# Tuning a minibinder against a GNAT family N-acetyltransferase

The target was a GNAT family N-acetyltransferase from Bacillales.

Target sequence: MYASWRLIKKTPVSLFHGLCIHKKALEDKDILHLIIEERTSHEPVGYIIIAGLENPNKSLELRRITIAKKGKGYGKEALKIIKNWVFHVFNANRLWLDVKEDNLRALRLYQKQGFVLEGTLRECIKNGDGYDSLHVMSILRGEYTE

Starting binder: MEEYAFYVPAEGGYLEIVVKLFNDEGKNPRVEIVAVSFDEDGKPRLYYRVIVYFKSEKEAEKFAKNFIKALKKQQ

Folding the sequences together gives this model.
């Protein structure tokens, strides 16, 4: 039997950056929640949120991708699955995301996965006594190759 | 519960994808999608699990059928 994260209230929040998924959120057809589990332990090791499934502009957002165990290729594997579903299952024209300007590891991963920088939202997020900028990146259906 | 299984090509191997449609009496219908990646030895590595709830059985069936149709094109 599949074990699920249907109602994760603040735990294991440290592993998943405070993920709290209520059953009501799973009823939103515009949003896809994807939970990643290790086969042997059934431990949840990541989650992904895709939004805009009903967007008439066929532009879907990779709203969140969180992987608890870095450096194991899980992010790359997940992005390949997401691209396949977004372009083949949901018939999107565009998959986009934003990423903090100083998150060089994620930026490098997205570029290797075919995402193209569209621009930078300057100082759009307050962070303590300063501000963070976000790069906006996307991949178009015509650029997607399996 | 109805269950449909597929093998979809992927870089370095394949994904096994199972689409499950649940229509339990007294509960909202749901679709569960489980994708399993395999390592180079052919052993399961990770589960990717999606759950979506619907207000009606018709909506759940439409979602599942669209997903299945797309997967069949990739086999």
């Amino acid at each position: 039997m599949y074990a699920s994260w249907r109602l994760i209230k603040k735990t294991p929040v440290s592993l998943f950056h405070g993920l709290c998924i209520h059953k009501k959120a799973l009823e939103d057809k515009d949003i896809l929640h994807l939970i990643i589990e290790e086969r042997t332990s059934h431990e949840p090791v990541g989650y992904i949120i895709i939004a805009g499934l009903e967007n008439p502009n066929k532009s879907l957002e990779l709203r969140r991708i969180t992987i608890a165990k870095k450096g194991k290729g899980y992010g790359k594997e997940a992005l390949k699955i997401i691209k396949n579903w977004v372009f083949h299952v949901f018939n999107a024209n565009r998959l986009w995301l934003d990423v903090k300007e100083d998150n060089l590891r994620a930026l490098r991963l997205y570029q290797k996965q075919g995402f193209v920088l569209e621009g930078t939202l300057r100082e759009c997020i307050k962070n303590g006594d300063g501000y963070d900028s976000l790069h906006v990146m996307s991949i178009l259906r015509g650029e997607y190759t399996e | 519960m109805e269950e449909y299984a597929f093998y979809v090509p992927a870089e370095g191997g394949y994904l096994e994808i199972v689409v499950k449609l649940f229509n339990d009496e007294g509960k909202n219908p749901r679709v569960e999608i489980v994708a399993v990646s395999f390592d180079e030895d052919g052993k399961p590595r990770l589960y990717y699990r999606v759950i979506v709830y619907f207000k009606s059985e018709k909506e759940a069936e439409k979602f599942a059928k669209n997903f299945i149709k797309a997967l069949k094109k990739q086999q």

All structures and outcomes here were computed predictions, not laboratory measurements.

## The pairing strand and the helix

Step 1 combined R45K and A70S. Arg45, on the binder's fourth strand, paired backbones with the target's Arg39, hydrogen-bonded to the Lys72 backbone, lay against Tyr74 and formed a salt bridge with Glu77. Ala70, in the binder's helix, touched target Val89. Judged against the starting design, the variant's predicted hold was far looser. No reliable binding arrangement emerged. Lysine keeps the charge but may lack arginine's reach, while serine adds polarity at a hydrophobic contact.

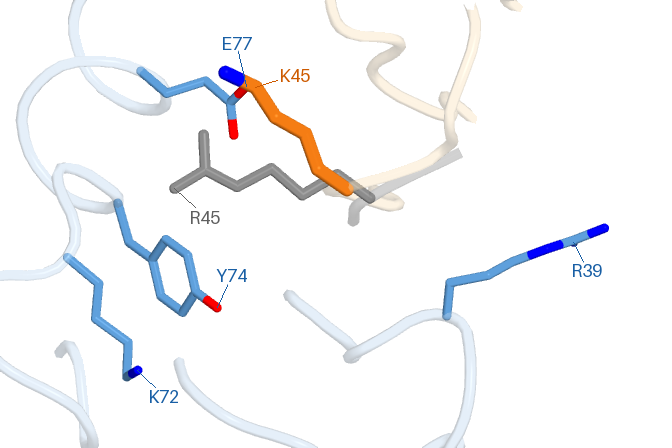
R45K overlaid on the earlier pose near target Arg39, Lys72, Tyr74 and Glu77, with the old side chain gray, the new one orange and target residues blue. In every panel, a dashed line is a polar contact in that particular model; the text counts only contacts that most of the models share.

Step 2 introduced L15I and A70P, where the old residues touched target Ile81 and Val89, respectively. The pair greatly worsened predicted binding, and the binder could not be placed with confidence. Proline may have disrupted the helix, though isoleucine's different branching could also have mattered.

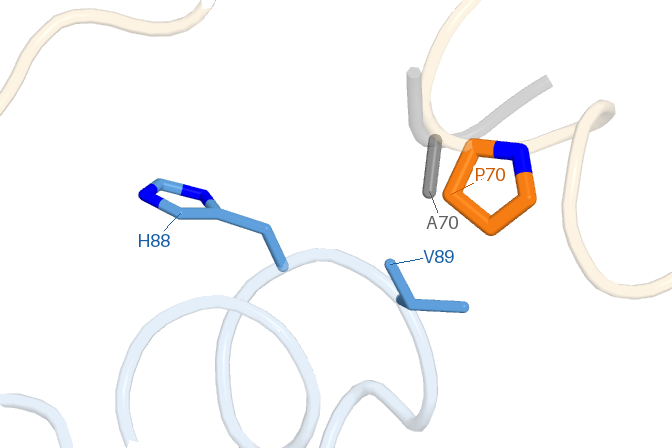
A70P beside target His88 and Val89.

Step 3 joined R45Y, at the salt bridge to target Glu77, with F67L, where a ring on the helix rested against target Trp85 and Val89. With these mutations, the binder was predicted to hold far less firmly. Its contacts were uncertain, but losing either the positive charge or the broad aromatic packing could explain the result.

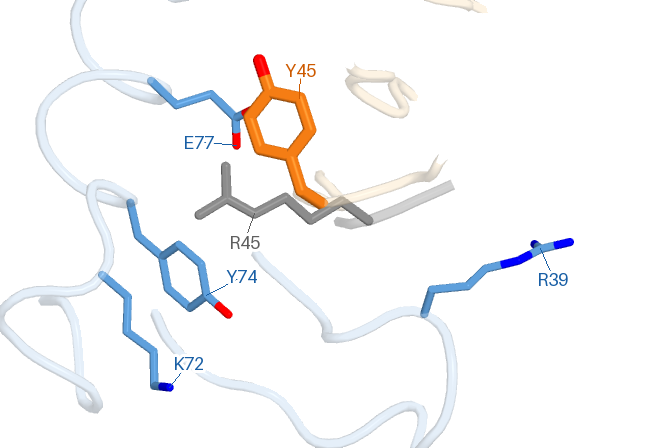
R45Y overlaid on the earlier pose near target Arg39, Lys72, Tyr74 and Glu77.

Step 4 replaced the same arginine through R45M and added F63G, removing a ring that touched target Phe90. Predicted binding dropped sharply, leaving no dependable pose. Methionine cannot form a salt bridge, and glycine both gives up packing and tends to destabilize helices, so either was a plausible cause.

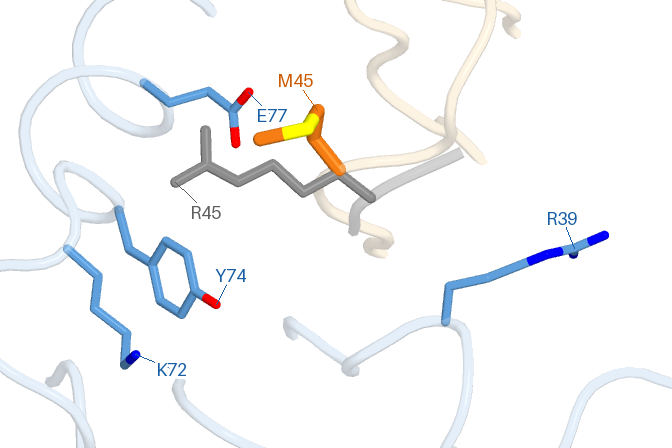
R45M overlaid on the earlier pose near target Arg39, Lys72, Tyr74 and Glu77.

Step 5 made Y53V and Q74V. Binder Tyr53 lay against target Leu26 and Glu27, with a backbone hydrogen bond to the former. Binder Gln74 hydrogen-bonded to target Asn84 and touched His88. Together, the mutations greatly reduced modelled binding. The complex was too uncertain to interpret, although valine at position 74 could not have supplied glutamine's side-chain hydrogen bond.

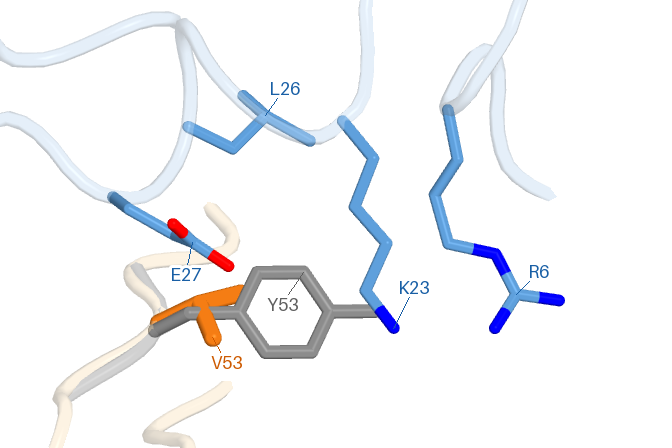
Y53V overlaid on the earlier pose near target Lys23, Leu26 and Glu27.

## Around the target's glutamates

Step 6 paired S37L with R49D. Binder Ser37 hydrogen-bonded to target Glu77, while binder Arg49 paired backbones with target Ile35 and formed a salt bridge with Glu37. The variant's predicted hold was much weaker, with no trustworthy placement. Aspartate may have repelled one glutamate, and leucine may have crowded the other.

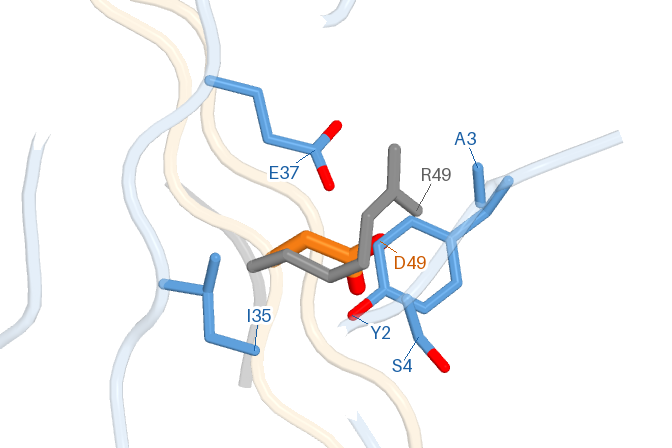
R49D overlaid on the earlier pose near target Ile35 and Glu37.

Step 7 combined E11W, at a loop residue salt-bridged to target Lys80, with R49H, at the arginine bridging to target Glu37. Judged against the running best, still the starting design, the predicted hold was far firmer, and both mutations were carried forward.

Trp11 lay across target Glu77, Lys80 and Ile81. His49 kept the backbone bond to target Ile35 and touched Ile8 and Glu37. The binder also shifted: its Lys20 and Val34 reached target Trp5, its Ile51 met target Leu26, and its Ile33 left target Trp85. Tryptophan's broad ring plausibly buried more of the target's helix, but neither mutation was tested alone.

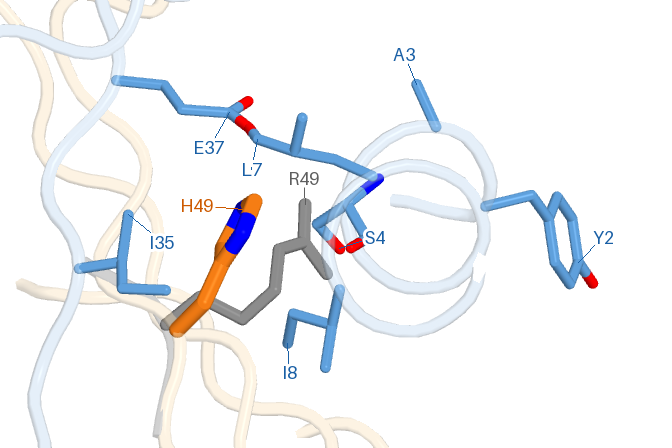
R49H near target Ile8, Ile35 and Glu37.

Step 8 tried K20Y, at the new contact with target Trp5, alongside R45K, at the arginine linking target Lys72 and Glu77. The pair greatly worsened expected binding and gave no convincing pose. The echo of step 1 suggested that charge alone was insufficient at position 45, though the tyrosine may have contributed.

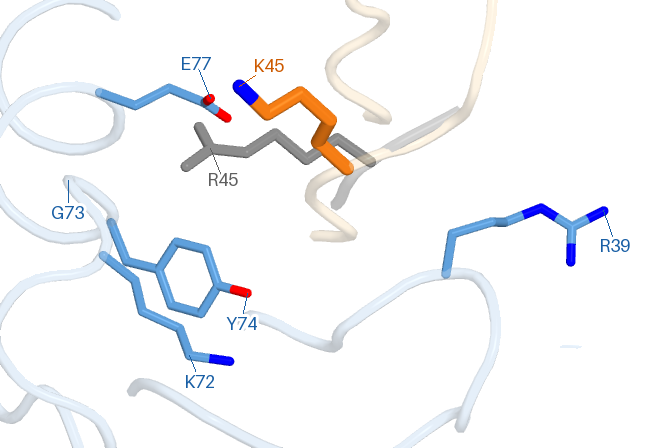
R45K overlaid on the earlier pose near target Arg39, Lys72, Gly73, Tyr74 and Glu77.

Step 9 changed that arginine through R45Y and added Y48W. Binder Tyr48 nestled among target Leu34, Ile36, Glu77, Ala78 and Ile81, hydrogen-bonding to Glu77. With both mutations, the binder was predicted to hold much less firmly, and its position was unresolved. Tryptophan may have been too bulky for this site, and both replacements removed groups that had bonded to target Glu77.

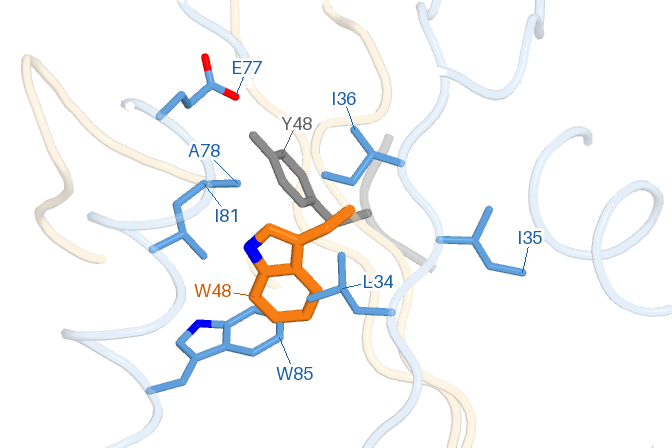
Y48W overlaid on the earlier pose among target Leu34, Ile36, Glu77, Ala78 and Ile81.

## Along the paired strands

Step 10 made Y47T and H49R. Binder Tyr47 paired backbones with target Glu37 and both touched and hydrogen-bonded to Arg39. Binder His49 contacted target Ile8, Ile35 and Glu37. Predicted binding rose, and this variant became the running best.

Thr47 and Arg49 retained only the backbone bonds. Binder Val36 gained contact with target Arg39, while the contacts with target Trp5 disappeared. Threonine favors strands and may have steadied the pairing, though the contacts did not clearly explain the gain. With Arg49 restored, histidine appeared dispensable, hinting that Trp11 mattered more in step 7.

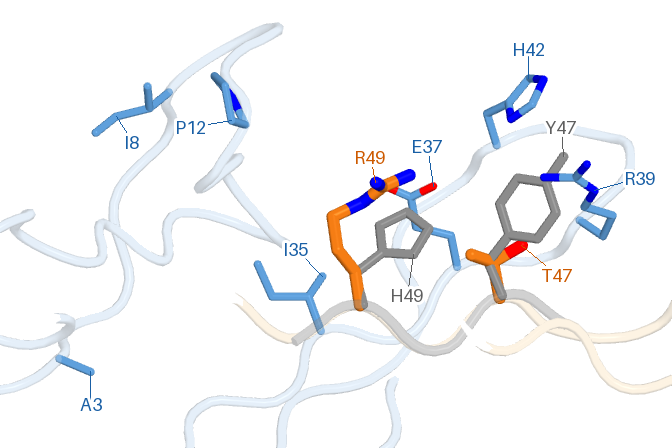
Y47T and H49R near target Ile8, Ile35, Glu37, Arg39 and His42.

Step 11 tested L46V alone, replacing a leucine that reached target Ile36, Glu38, Tyr74 and Glu77. The mutation sharply reduced computed binding. Of those partners, valine kept only Tyr74. Elsewhere, binder Arg49 bridged to target Glu37 and binder Val50 met target Trp85, while binder Tyr53 lost target Lys23. Valine was probably too short to fill the space leucine occupied.

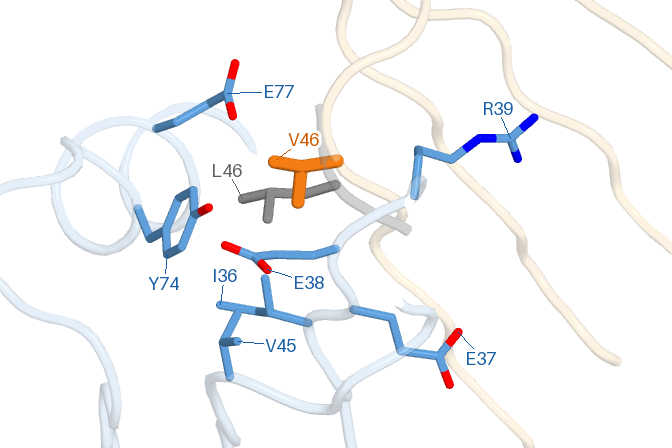
L46V among target Ile36, Glu38, Tyr74 and Glu77.

Step 12 tested Y53V alone, where tyrosine touched target Lys23, Leu26 and Glu27. The variant's predicted hold was stronger, and it became the running best. Valine kept the backbone bond to target Leu26 and the packing against Leu26 and Glu27, so a compact, strand-favoring residue seemed sufficient. This cast suspicion on Q74V in step 5, although the surrounding design had since changed.

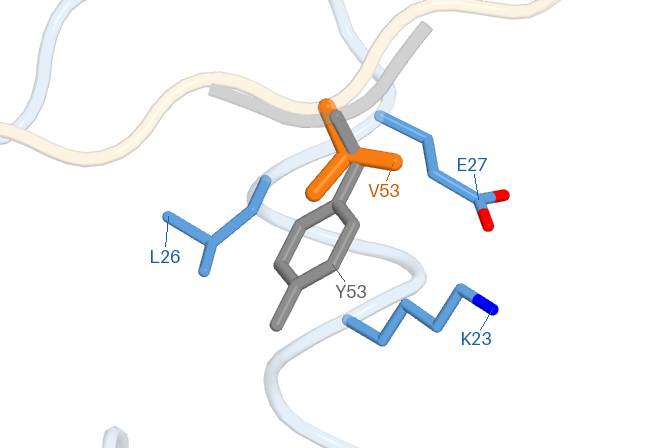
Y53V beside target Lys23, Leu26 and Glu27.

## The interface rim and beyond

Step 13 combined I17V and V36I. Binder Ile17 had no consistent target contact, while Val36 touched target Arg39. Judged against the running best, the predicted hold was about the same, and neither mutation was kept. Binder Ile36 still touched target Arg39 and Val17 found no lasting partner, suggesting little change at the interface.

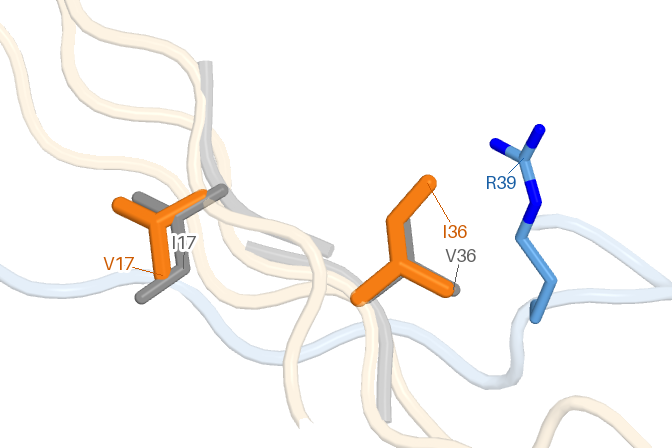
V36I and I17V, shown with target Arg39.

Step 14 isolated V36I at that same contact with target Arg39. It left modelled binding essentially alone and was not kept. The contact persisted, and the extra carbon apparently added little.

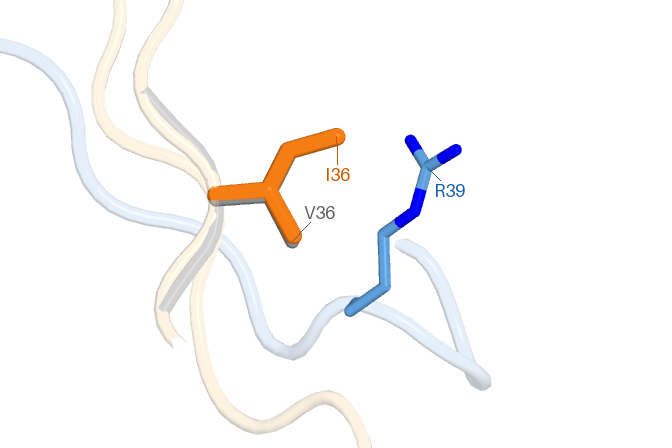
V36I beside target Arg39.

Step 15 made F22Y on the binder's second strand, where phenylalanine had no persistent target partner. The binder was predicted to hold about as firmly, so the running best stayed. Tyrosine also made no regular contact, which probably explained the indifference.

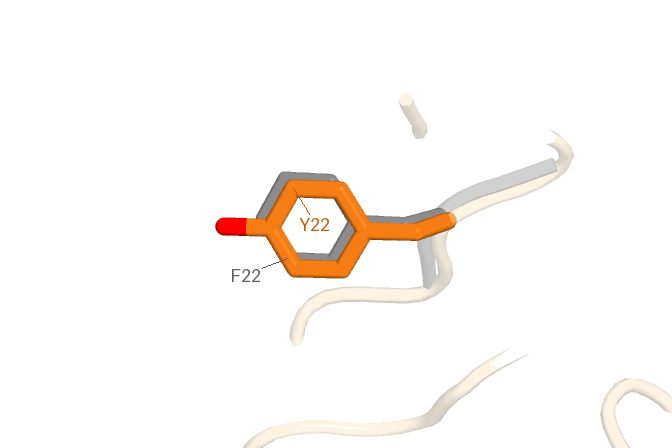
F22Y, with no target residue near enough to draw.

Step 16 paired V36I, beside target Arg39, with I68V, at a helix position lacking stable target contact. Predicted binding dropped, and the variant was set aside. Both positions behaved as before, and binder Asn28 gained a hydrogen bond to target Lys23, so the contacts did not explain the loss. Because V36I alone was neutral, I68V was the likelier cause, perhaps through looser packing within the binder.

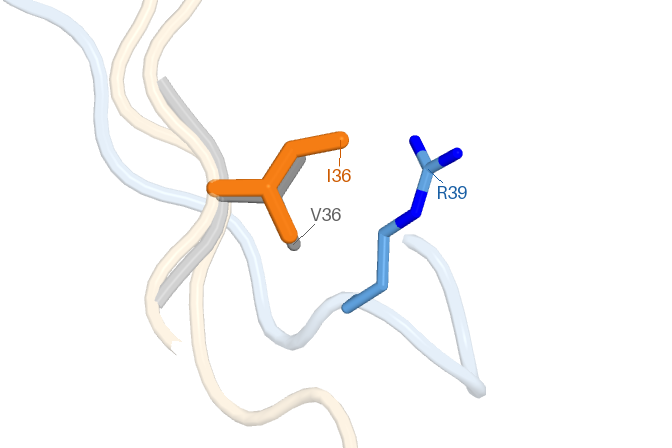
V36I next to target Arg39.

## The whole interface

The best design came from step 12. It carried E11W, Y47T and Y53V and was predicted to bind far better than the start, with a confidently modelled interface.

Final binder: MEEYAFYVPAWGGYLEIVVKLFNDEGKNPRVEIVAVSFDEDGKPRLTYRVIVVFKSEKEAEKFAKNFIKALKKQQ

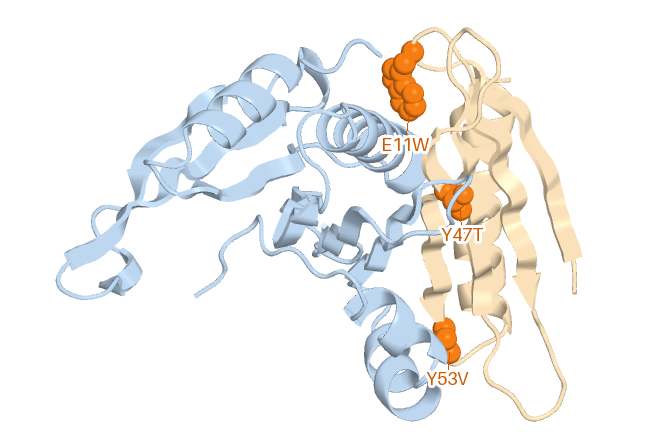
The final complex, with the target pale blue, the binder pale orange and side chains that differ from the start as orange spheres.

The predictions favored a binder strand pairing with target Ile35, Glu37 and Arg39. Along that strand, they favored Arg45 for reaching target Glu77, Leu46 for its hydrophobic reach, and Tyr48 for combining packing with a hydrogen bond; of these, only Leu46 was tested alone. Compact, branched residues suited binder positions 47 and 53, and Arg49 bridged to target Glu37 in the final model.

Around the strand, the favored design placed Trp11 against target Lys80 and Ile81. Its Phe63, Phe67 and Ala70 covered the target's hydrophobic patch of Trp85, Val89 and Phe90, and its Gln74 bonded to target Asn84.

The predictions argued against shortening binder Leu46 and, less directly, Ile68. On the evidence of paired mutations, they also discouraged replacing binder Arg45, putting an acid beside target Glu37, or giving the binder's helix glycine, proline or smaller residues in place of its aromatic rings.